Substitutions in an antibody Fv against a plasmid stabilization protein

A phenylalanine on a short helical turn is the landmark of this site on a plasmid stabilization protein from the Patescibacteria group. Beside it run strands that mix hydrophobic side chains with arginines and a glutamate. All structures and binding effects described here were computed, and experiments would be needed to confirm them.

The target sequence, possibly a single domain of the protein, was: MSWRVFVASSATKFVQRLPRKDATRIKFVLEKELSRDPYAGDIKKLAGEDNVWRRRVGSYRIFFEVYPVFQEVRVFDIERRGSNTY

The starting Fv was: VH: EVQLLESGGGLVQPGGSLRLSCAASGFTFGDSTMSWVRQAPGKGLEWVSTIPRGTDSTYDAESVKGRFTISRDNSKNTLYLQMNSLRAEDTAVYYCAKEPKLQQVGGTPETNAPWGQGTLVTVSS VL: QSALTQPRSVSGSPGQSVTISCTGTRSLARILLFVSWYQQHPGKAPKVIIYDLNKRLSGVPDRFSGSKSGNTASLTISGLQAEDEADYYCSARYQTPLLFGGGTKVTVL

Predicted complex (target, then binder):
Amino acid sequence: MSWRVFVASSATKFVQRLPRKDATRIKFVLEKELSRDPYAGDIKKLAGEDNVWRRRVGSYRIFFEVYPVFQEVRVFDIERRGSNTY
Amino acid sequence: EVQLLESGGGLVQPGGSLRLSCAASGFTFGDSTMSWVRQAPGKGLEWVSTIPRGTDSTYDAESVKGRFTISRDNSKNTLYLQMNSLRAEDTAVYYCAKEPKLQQVGGTPETNAPWGQGTLVTVSS
Amino acid sequence: QSALTQPRSVSGSPGQSVTISCTGTRSLARILLFVSWYQQHPGKAPKVIIYDLNKRLSGVPDRFSGSKSGNTASLTISGLQAEDEADYYCSARYQTPLLFGGGTKVTVL
Repeated sequence: MSWRVFVASSATKFVQRLPRKDATRIKFVLEKELSRDPYAGDIKKLAGEDNVWRRRVGSYRIFFEVYPVFQEVRVFDIERRGSNTY
Repeated sequence: EVQLLESGGGLVQPGGSLRLSCAASGFTFGDSTMSWVRQAPGKGLEWVSTIPRGTDSTYDAESVKGRFTISRDNSKNTLYLQMNSLRAEDTAVYYCAKEPKLQQVGGTPETNAPWGQGTLVTVSS
Repeated sequence: QSALTQPRSVSGSPGQSVTISCTGTRSLARILLFVSWYQQHPGKAPKVIIYDLNKRLSGVPDRFSGSKSGNTASLTISGLQAEDEADYYCSARYQTPLLFGGGTKVTVL
């Protein structure tokens, strides 16, 4: 059973600006690892949210929401650790 | 290339029943979330019912829950809406809709979310 | 009673810009990152013109653009033309599989 992974436009643009090695790793996580199992890897459920998670990949954090009914994952943000996100 | 064609609409008395069909082509039907959306004359779009991809679970708008049943036959690429206990407020054009496509990073672009042309259901005595 | 609120109508002269808002509750802010916009000409079925917040469907002119701030998504039509006169709906997937705004009539003066 595979999950459909959707990525917000701002997160896609963030990945496009990354160093090539980092972008390749993040794309692999989005395309292969989250679609296989969104609950695998170094993940943490965000408090105060319903089914919202963060997955750590090296110095990056991938924030996503899981919709089990539709077998979907929606990635709404990707950050580099220590970066100013606002 | 993606096509959806609704049929089965018509005039029916209150309390009556109708079964709508939606013939689909040009995409992987069983791997798509499908919905019915209706529009009463002069009004906006209203979600009616959804059947998620790969499941028999269904979700209905509160206004139709218990009266309408969405279903599909993946072998015939056909979506259905069984409408029972019809009321005047169910009068609308009924559209068959495929889930919107959202693009993955690095994935193949597929940007359509086709709707059919609709089938009119009129509930009147 | 739509969870997504749109103005009833907006208008502009040819060549001007108009903006249609689509406002949800704070809980919908994340969902609006994936908003779609539908255009419906009189007597026709709706069609998608914008998906994933700001991506145009193939064949949609670049004068159509989408954006978001907080829990408000916006469709902007620049260089308004007579054929842009239609109803416009925002849509997102949340607790119900398809949320729709109430629709906005664009009038070209």

Numbering runs sequentially along each chain. Antibody residues are marked heavy or light, and all others belong to the target. At the start, heavy Thr33, heavy Pro52, light Arg93 and light Pro97 gathered around the landmark, Phe70. Heavy CDR3 lay against Phe6, Val7 and Leu30, while light CDR1 stretched from Phe6 to Glu49 and Glu65. Each trial was made on the best design so far and compared with it.

Trial 1, R93N in light CDR3, was predicted to impair binding. The arginine had packed against Phe70 and formed a salt bridge with Glu72, though it sat near the like charge of Arg74. Asparagine gave up both favorable contacts and hydrogen bonded to Arg74 through its own backbone. Elsewhere, heavy Pro52 reached Val69 and heavy Asp31 lost its salt bridge to Arg4. The shorter side chain probably left Phe70 less well covered, and it was not kept.

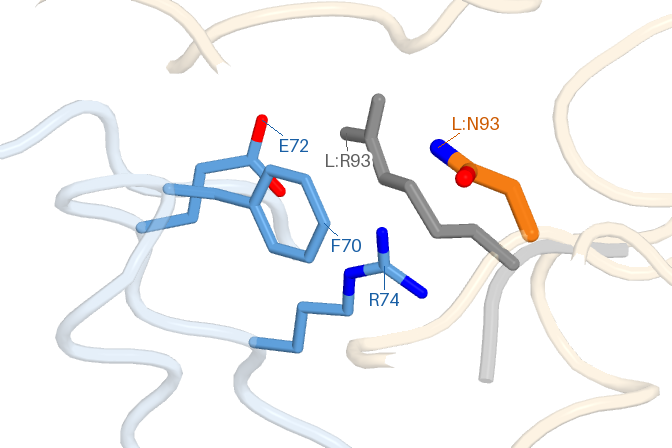
Light R93N near Phe70, Glu72 and Arg74, with the old side chain in gray, the new one in orange and target residues in blue. Only one of the repeated predictions is pictured each time, with dashes for its possible hydrogen bonds; some don't hold up in repeat predictions, and the text doesn't count them.

In trial 2, L102V in heavy CDR3 left predicted binding about the same. Valine packed against Phe6 as leucine had, suggesting that a slightly smaller aliphatic group could serve this ring equally well. Leucine stayed.

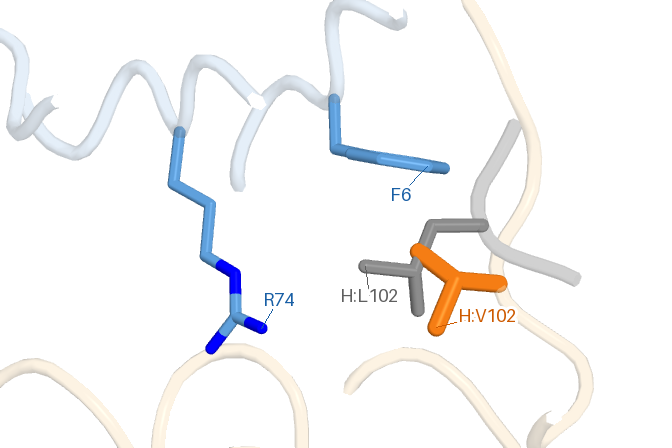
Heavy L102V beside Phe6 and Arg74.

Trial 3 made P97A in light CDR3, with little predicted effect on binding. Proline had touched Phe70, whereas alanine had no steady contact with the target. That part of the packing around the ring seemed dispensable, but with nothing gained the starting design remained the best so far.

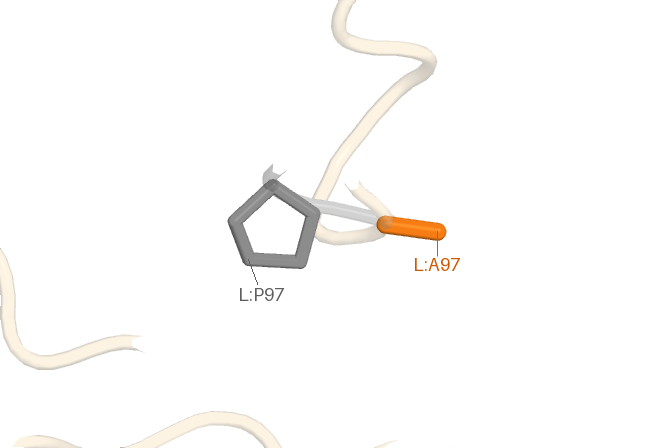
Light P97A, with the old binder laid onto the new pose and no target residue close enough to be drawn.

Light R93Y, in trial 4, was predicted to leave binding essentially unchanged. Like asparagine, tyrosine lost the Glu72 salt bridge and made a backbone hydrogen bond to Arg74, but it also preserved the packing against Phe70. The comparison suggested that reaching the ring mattered more here than carrying a positive charge. Arginine was retained.

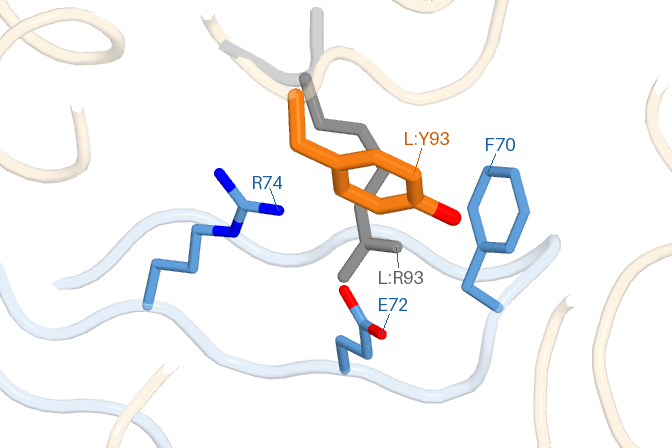
Light R93Y with Phe70, Glu72 and Arg74.

Trial 5 combined I31Q and L33F in light CDR1, and the pair was predicted to impair binding. Light Ile31 had only grazed Glu65 and Tyr67, and glutamine formed hydrogen bonds to both. Light Phe33 lay against Ala8 and Phe76, just as the leucine had. These contacts did not explain the setback, nor could it be assigned to either substitution. Both were dropped.

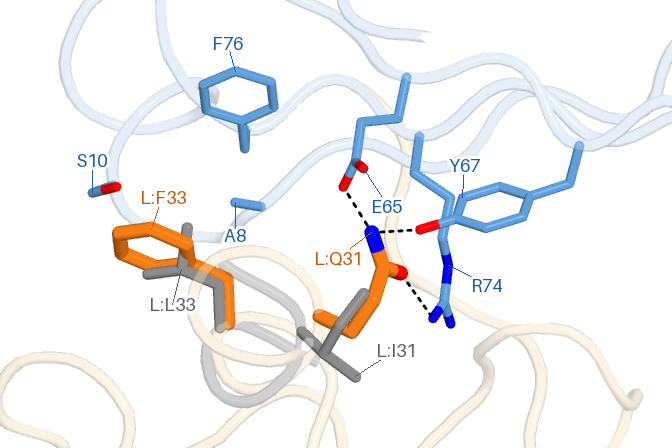
Light I31Q and L33F among Ala8, Ser10, Glu65, Tyr67, Arg74 and Phe76.

Binding was also predicted to be impaired in trial 6, by V105K in heavy CDR3. Valine had rested on Val7 and Leu30, a hydrophobic patch where a strand meets a helix. Lysine packed against Glu31 instead, without forming a salt bridge. Trading a compact nonpolar fit for a flexible charged side chain was the likely cost, and valine stayed.

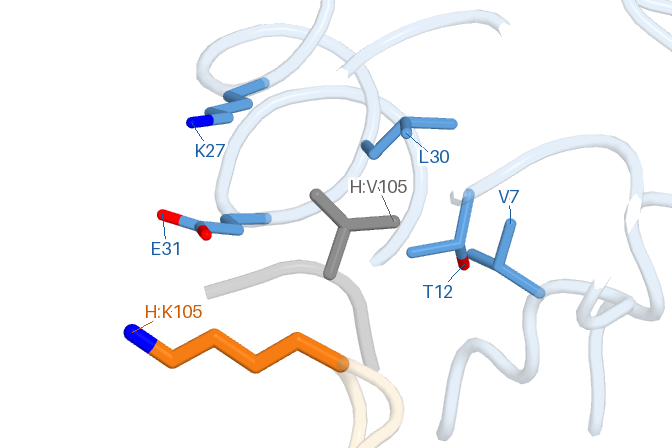
Heavy V105K near Val7, Thr12, Lys27, Leu30 and Glu31.

In trial 7, F34I in light CDR1 was predicted to impair binding severely. The phenylalanine had lain across Phe6, Val7, Ala8 and Arg74, spanning neighboring strands. With isoleucine, the complex could not be modelled reliably, so its new contacts were unknown. A branched aliphatic side chain may have been unable to replace the broad, flat ring, and it was set aside.

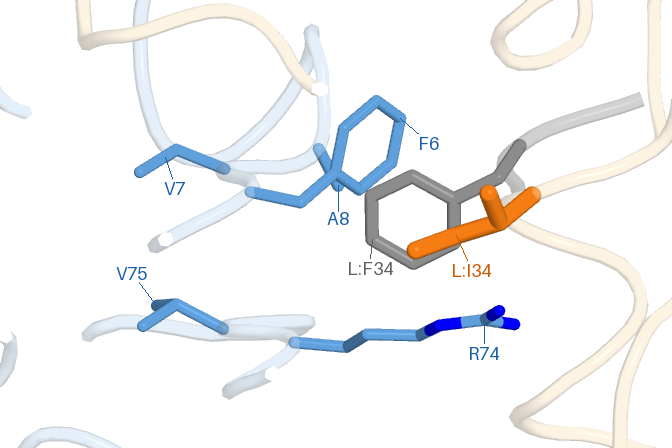
Light F34I with Phe6, Val7, Ala8, Arg74 and Val75.

Trial 8 introduced Q104E in heavy CDR3, which was predicted to improve binding. Glutamine had made only glancing contact with Arg4 and Val5. Glutamate packed against Arg4 and Phe6 and formed a salt bridge with Arg4, while heavy Pro52 gained contact with Val69. Arg4 had started out near positive charges on heavy Arg53 and heavy Lys101, so an added acid plausibly eased an unfavorable electrostatic environment. This became the best design so far.

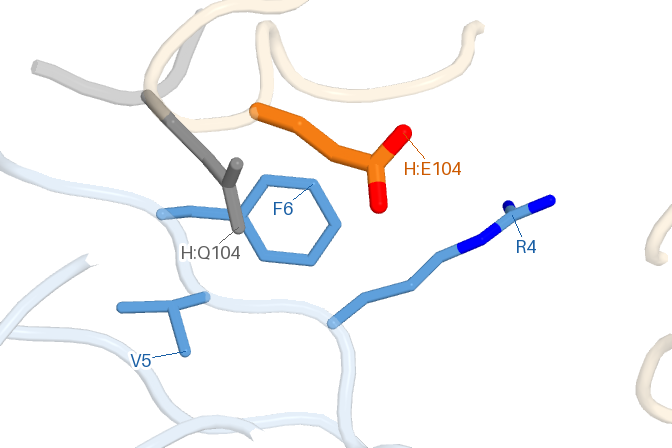
Heavy Q104E beside Arg4, Val5 and Phe6.

Y59R in heavy CDR2, the substitution of trial 9, was predicted to impair binding. Arginine still packed against Val69, as tyrosine had, but heavy Thr33 and heavy Thr50 lost Phe70, and heavy Pro52 lost Val69. Replacing a rigid ring with a mobile, charged side chain appeared to loosen the fit around this hydrophobic turn. Tyrosine was kept.

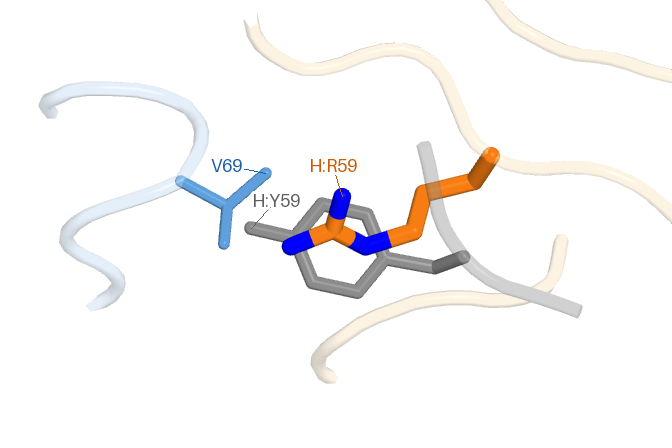
Heavy Y59R next to Val69.

For trial 10, L33N was made in light CDR1 and was predicted to improve binding. Leucine had packed against Ala8 and Phe76, while asparagine touched only Ala8. Packing was also lost between heavy Thr33 and Phe70, heavy Pro52 and Val69, and heavy Val105 and Val7. The contacts therefore offered no explanation for the gain, although they indicated that a large hydrophobic side chain was unnecessary here. L33N joined Q104E in the best design so far.

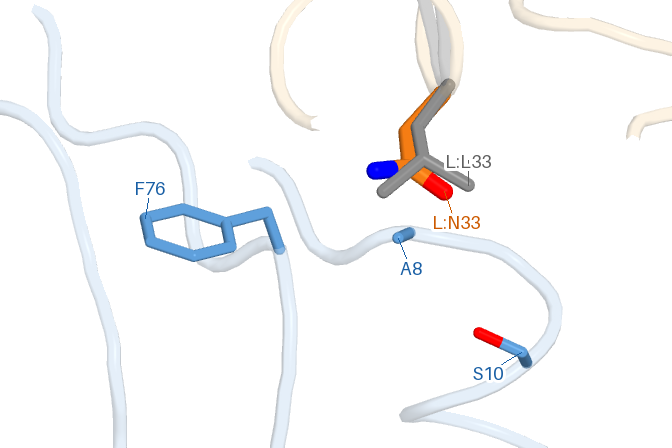
Light L33N near Ala8, Ser10 and Phe76.

Trial 11, R30S in light CDR1, was predicted to impair binding greatly. The arginine had formed salt bridges with Glu49 and Glu65 and packed against Val52, Glu65 and Phe76. Serine managed a hydrogen bond to Glu65 and still touched Phe76, but it lacked the charge and reach to engage both acids. Arginine seemed well matched to this spot, with a long stem for the nonpolar surface and a positive tip for the carboxylates, and it stayed.

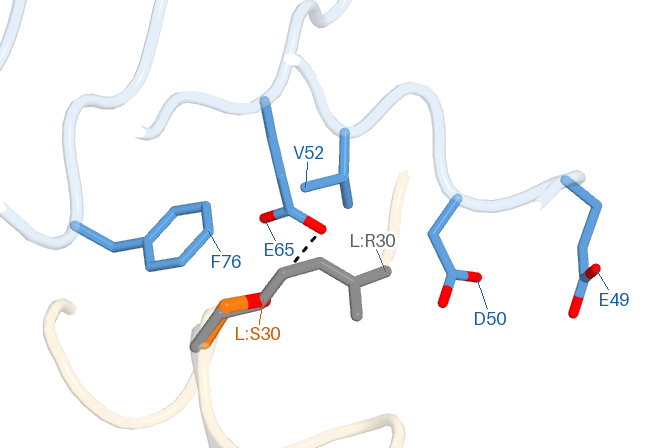
Light R30S among Glu49, Asp50, Val52, Glu65 and Phe76.

Trial 12 paired K101E in heavy CDR3 with P97K in light CDR3, and together they were predicted to improve binding. Heavy Lys101 had no steady target contact by this point, whereas glutamate formed a salt bridge with Arg4. Light position 97 had no steady contact as either proline or lysine. Heavy Val105 also regained Val7 and Leu30, and light Gln95 came against Asn51. The charge reversal beside Arg4 offered a plausible explanation, but neither substitution was tested alone, so the gain belonged to the pair. Both were carried forward.

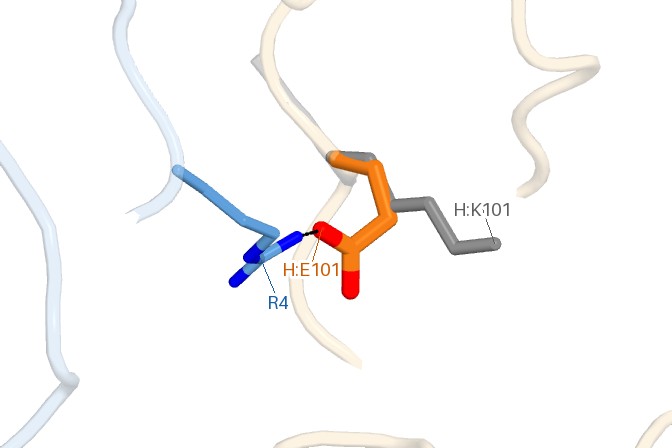
Heavy K101E beside Arg4.

In trial 13, P52M in heavy CDR2 together with R93K in light CDR3 was predicted to impair binding sharply. Methionine packed against Phe70 as proline had. Light Arg93 had by now settled against Tyr67 and Phe70, with a backbone hydrogen bond to Tyr67, and lysine lost all of this and merely brushed Arg74. Heavy Thr50 also lost Phe70, and light Phe34 lost Phe6. The Arg4 salt bridge passed from heavy Glu101 to heavy Glu104, and light Asn33 and light Asp52 gained hydrogen bonds to the Phe76 backbone and Ser9, respectively. The lost aromatic packing may have outweighed those bonds, though either substitution could have been responsible. Neither was kept.

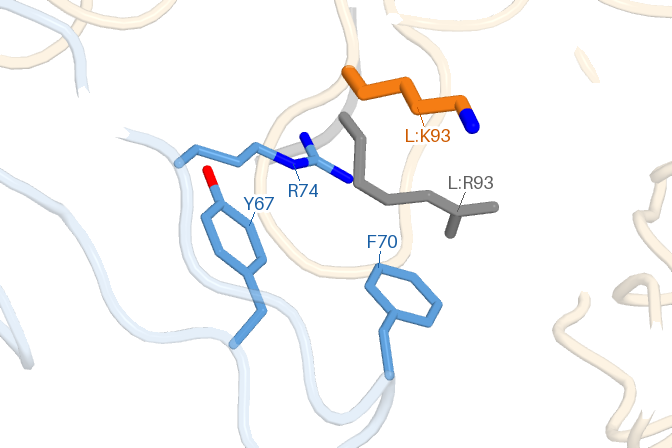
Light R93K with Tyr67, Phe70 and Arg74.

Trial 14 restored the original heavy CDR3 glutamine with E104Q, and predicted binding hardly changed. Both side chains packed against Arg4 and Phe6, and in the best design so far it was heavy Glu101 that held the salt bridge. Read alongside trial 8, this suggested that an acid at heavy 104 helped while heavy 101 was lysine but became redundant once another glutamate served Arg4. Heavy Glu104 remained.

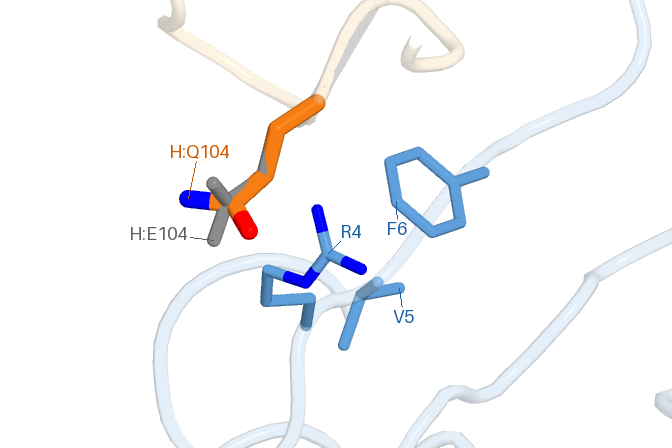
Heavy E104Q beside Arg4, Val5 and Phe6.

F34Y in light CDR1 was predicted to cause a large impairment of binding in trial 15. Tyrosine kept the packing against Arg74 and hydrogen bonded to the backbone of Val75, but lost the phenylalanine's contacts with Phe6, Val7 and Ala8. Heavy Thr50 also lost Phe70, light Arg30 lost Val52, and light Arg93 lost its hydrogen bond to Tyr67. Accommodating the hydroxyl seemed to displace the ring and disturb the wider interface. Phenylalanine stayed.

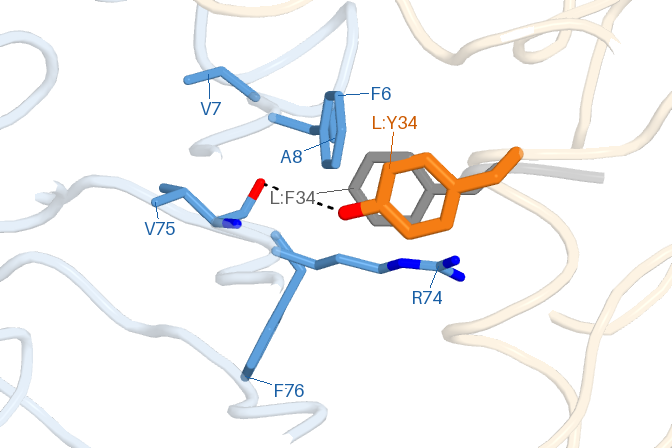
Light F34Y among Phe6, Val7, Ala8, Arg74, Val75 and Phe76.

Trial 16 combined T33V in heavy CDR1 with E104Q in heavy CDR3, for no appreciable change in predicted binding. Valine packed against Phe70, which threonine had only skimmed, and glutamine kept the contacts with Arg4 and Phe6. Heavy Asp31 took over the Arg4 salt bridge from heavy Glu101, while heavy Arg53 gained a salt bridge to Glu72 and a hydrogen bond to the Phe70 backbone. Since E104Q alone had been neutral, the valine apparently added little despite the new contacts. The pair was not adopted.

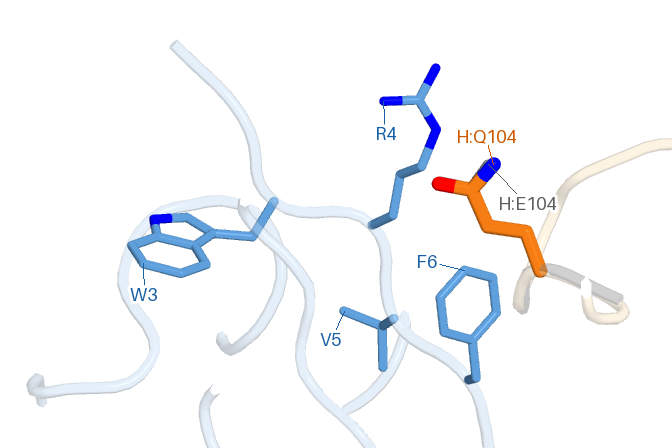
Heavy E104Q with Trp3, Arg4, Val5 and Phe6.

With Y59F in heavy CDR2, trial 17 gave much the same predicted binding. Phenylalanine packed against Val69 just as tyrosine did. Given the poorer result with arginine, the ring appeared to be the useful part and the hydroxyl optional. Tyrosine was left in place.

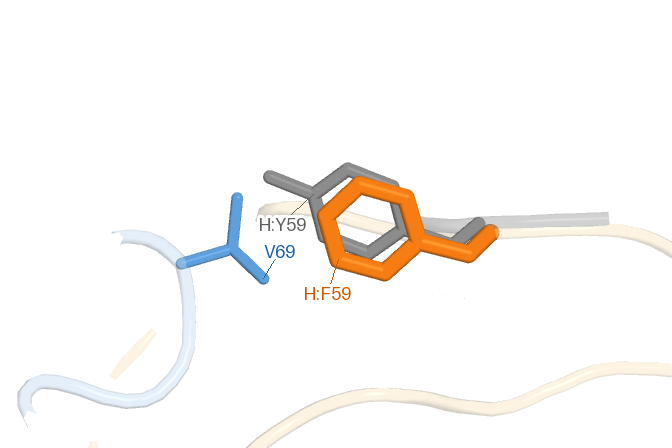
Heavy Y59F next to Val69.

Trial 18, F34N in light CDR1, was predicted to impair binding markedly. Asparagine hydrogen bonded to Arg74 but gave up the ring's packing against Phe6, Val7, Ala8 and Arg74. Heavy Thr50 lost Phe70, heavy Leu102 lost Arg74, and light Arg30 lost Val52. As with tyrosine, a new hydrogen bond did not appear to compensate for lost nonpolar contact, and the substitution was discarded.

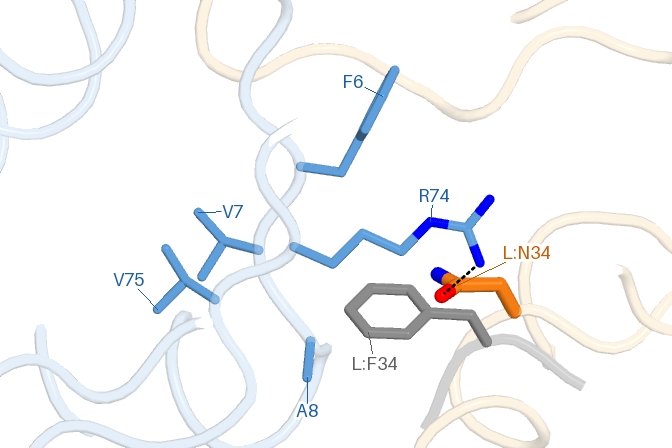
Light F34N with Phe6, Val7, Ala8, Arg74 and Val75.

The best design overall came from trial 12 and carried heavy K101E and Q104E with light L33N and P97K. It was predicted to bind far better than the starting Fv, and its interface was modelled with confidence.

Its sequences were: VH: EVQLLESGGGLVQPGGSLRLSCAASGFTFGDSTMSWVRQAPGKGLEWVSTIPRGTDSTYDAESVKGRFTISRDNSKNTLYLQMNSLRAEDTAVYYCAKEPELQEVGGTPETNAPWGQGTLVTVSS VL: QSALTQPRSVSGSPGQSVTISCTGTRSLARILNFVSWYQQHPGKAPKVIIYDLNKRLSGVPDRFSGSKSGNTASLTISGLQAEDEADYYCSARYQTKLLFGGGTKVTVL

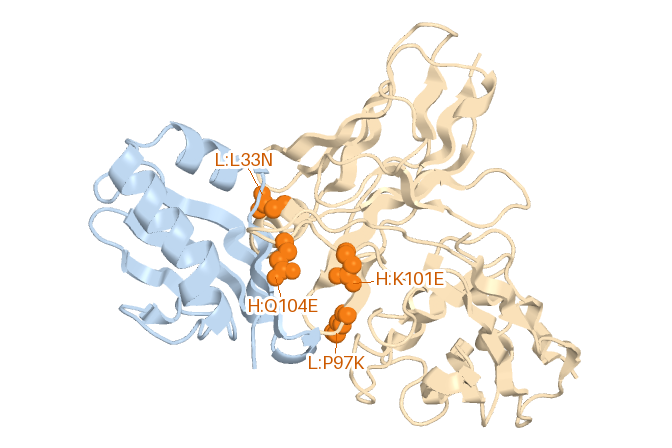
The whole final complex, with the target in pale blue, the binder in pale orange and the side chains that differ from the start as orange spheres.

For this target, the predictions favored an interface built on light Phe34 and light Arg30. The surface formed by Phe6, Val7, Ala8 and Arg74 called for phenylalanine at light 34, where aliphatic, small polar and even hydroxylated aromatic replacements all fared much worse. Glu49 and Glu65 called for a long, positively charged side chain at light 30. Arg4 favored a nearby acid in heavy CDR3, with no clear benefit from having glutamate at both heavy 101 and heavy 104.

Around these positions, the predictions favored a compact hydrophobic residue at heavy 105 for Val7 and Leu30, leucine or valine at heavy 102 for Phe6, and an aromatic ring at heavy 59 for Val69. At light 93 they favored a side chain able to pack against Phe70, such as arginine or tyrosine. Light 33 did better with asparagine than leucine, and light 97 needed no target contact. The changes to avoid were charged replacements at heavy 59 and heavy 105, and any exchange of the packing at light 34 or the salt bridges at light 30 for a hydrogen bond.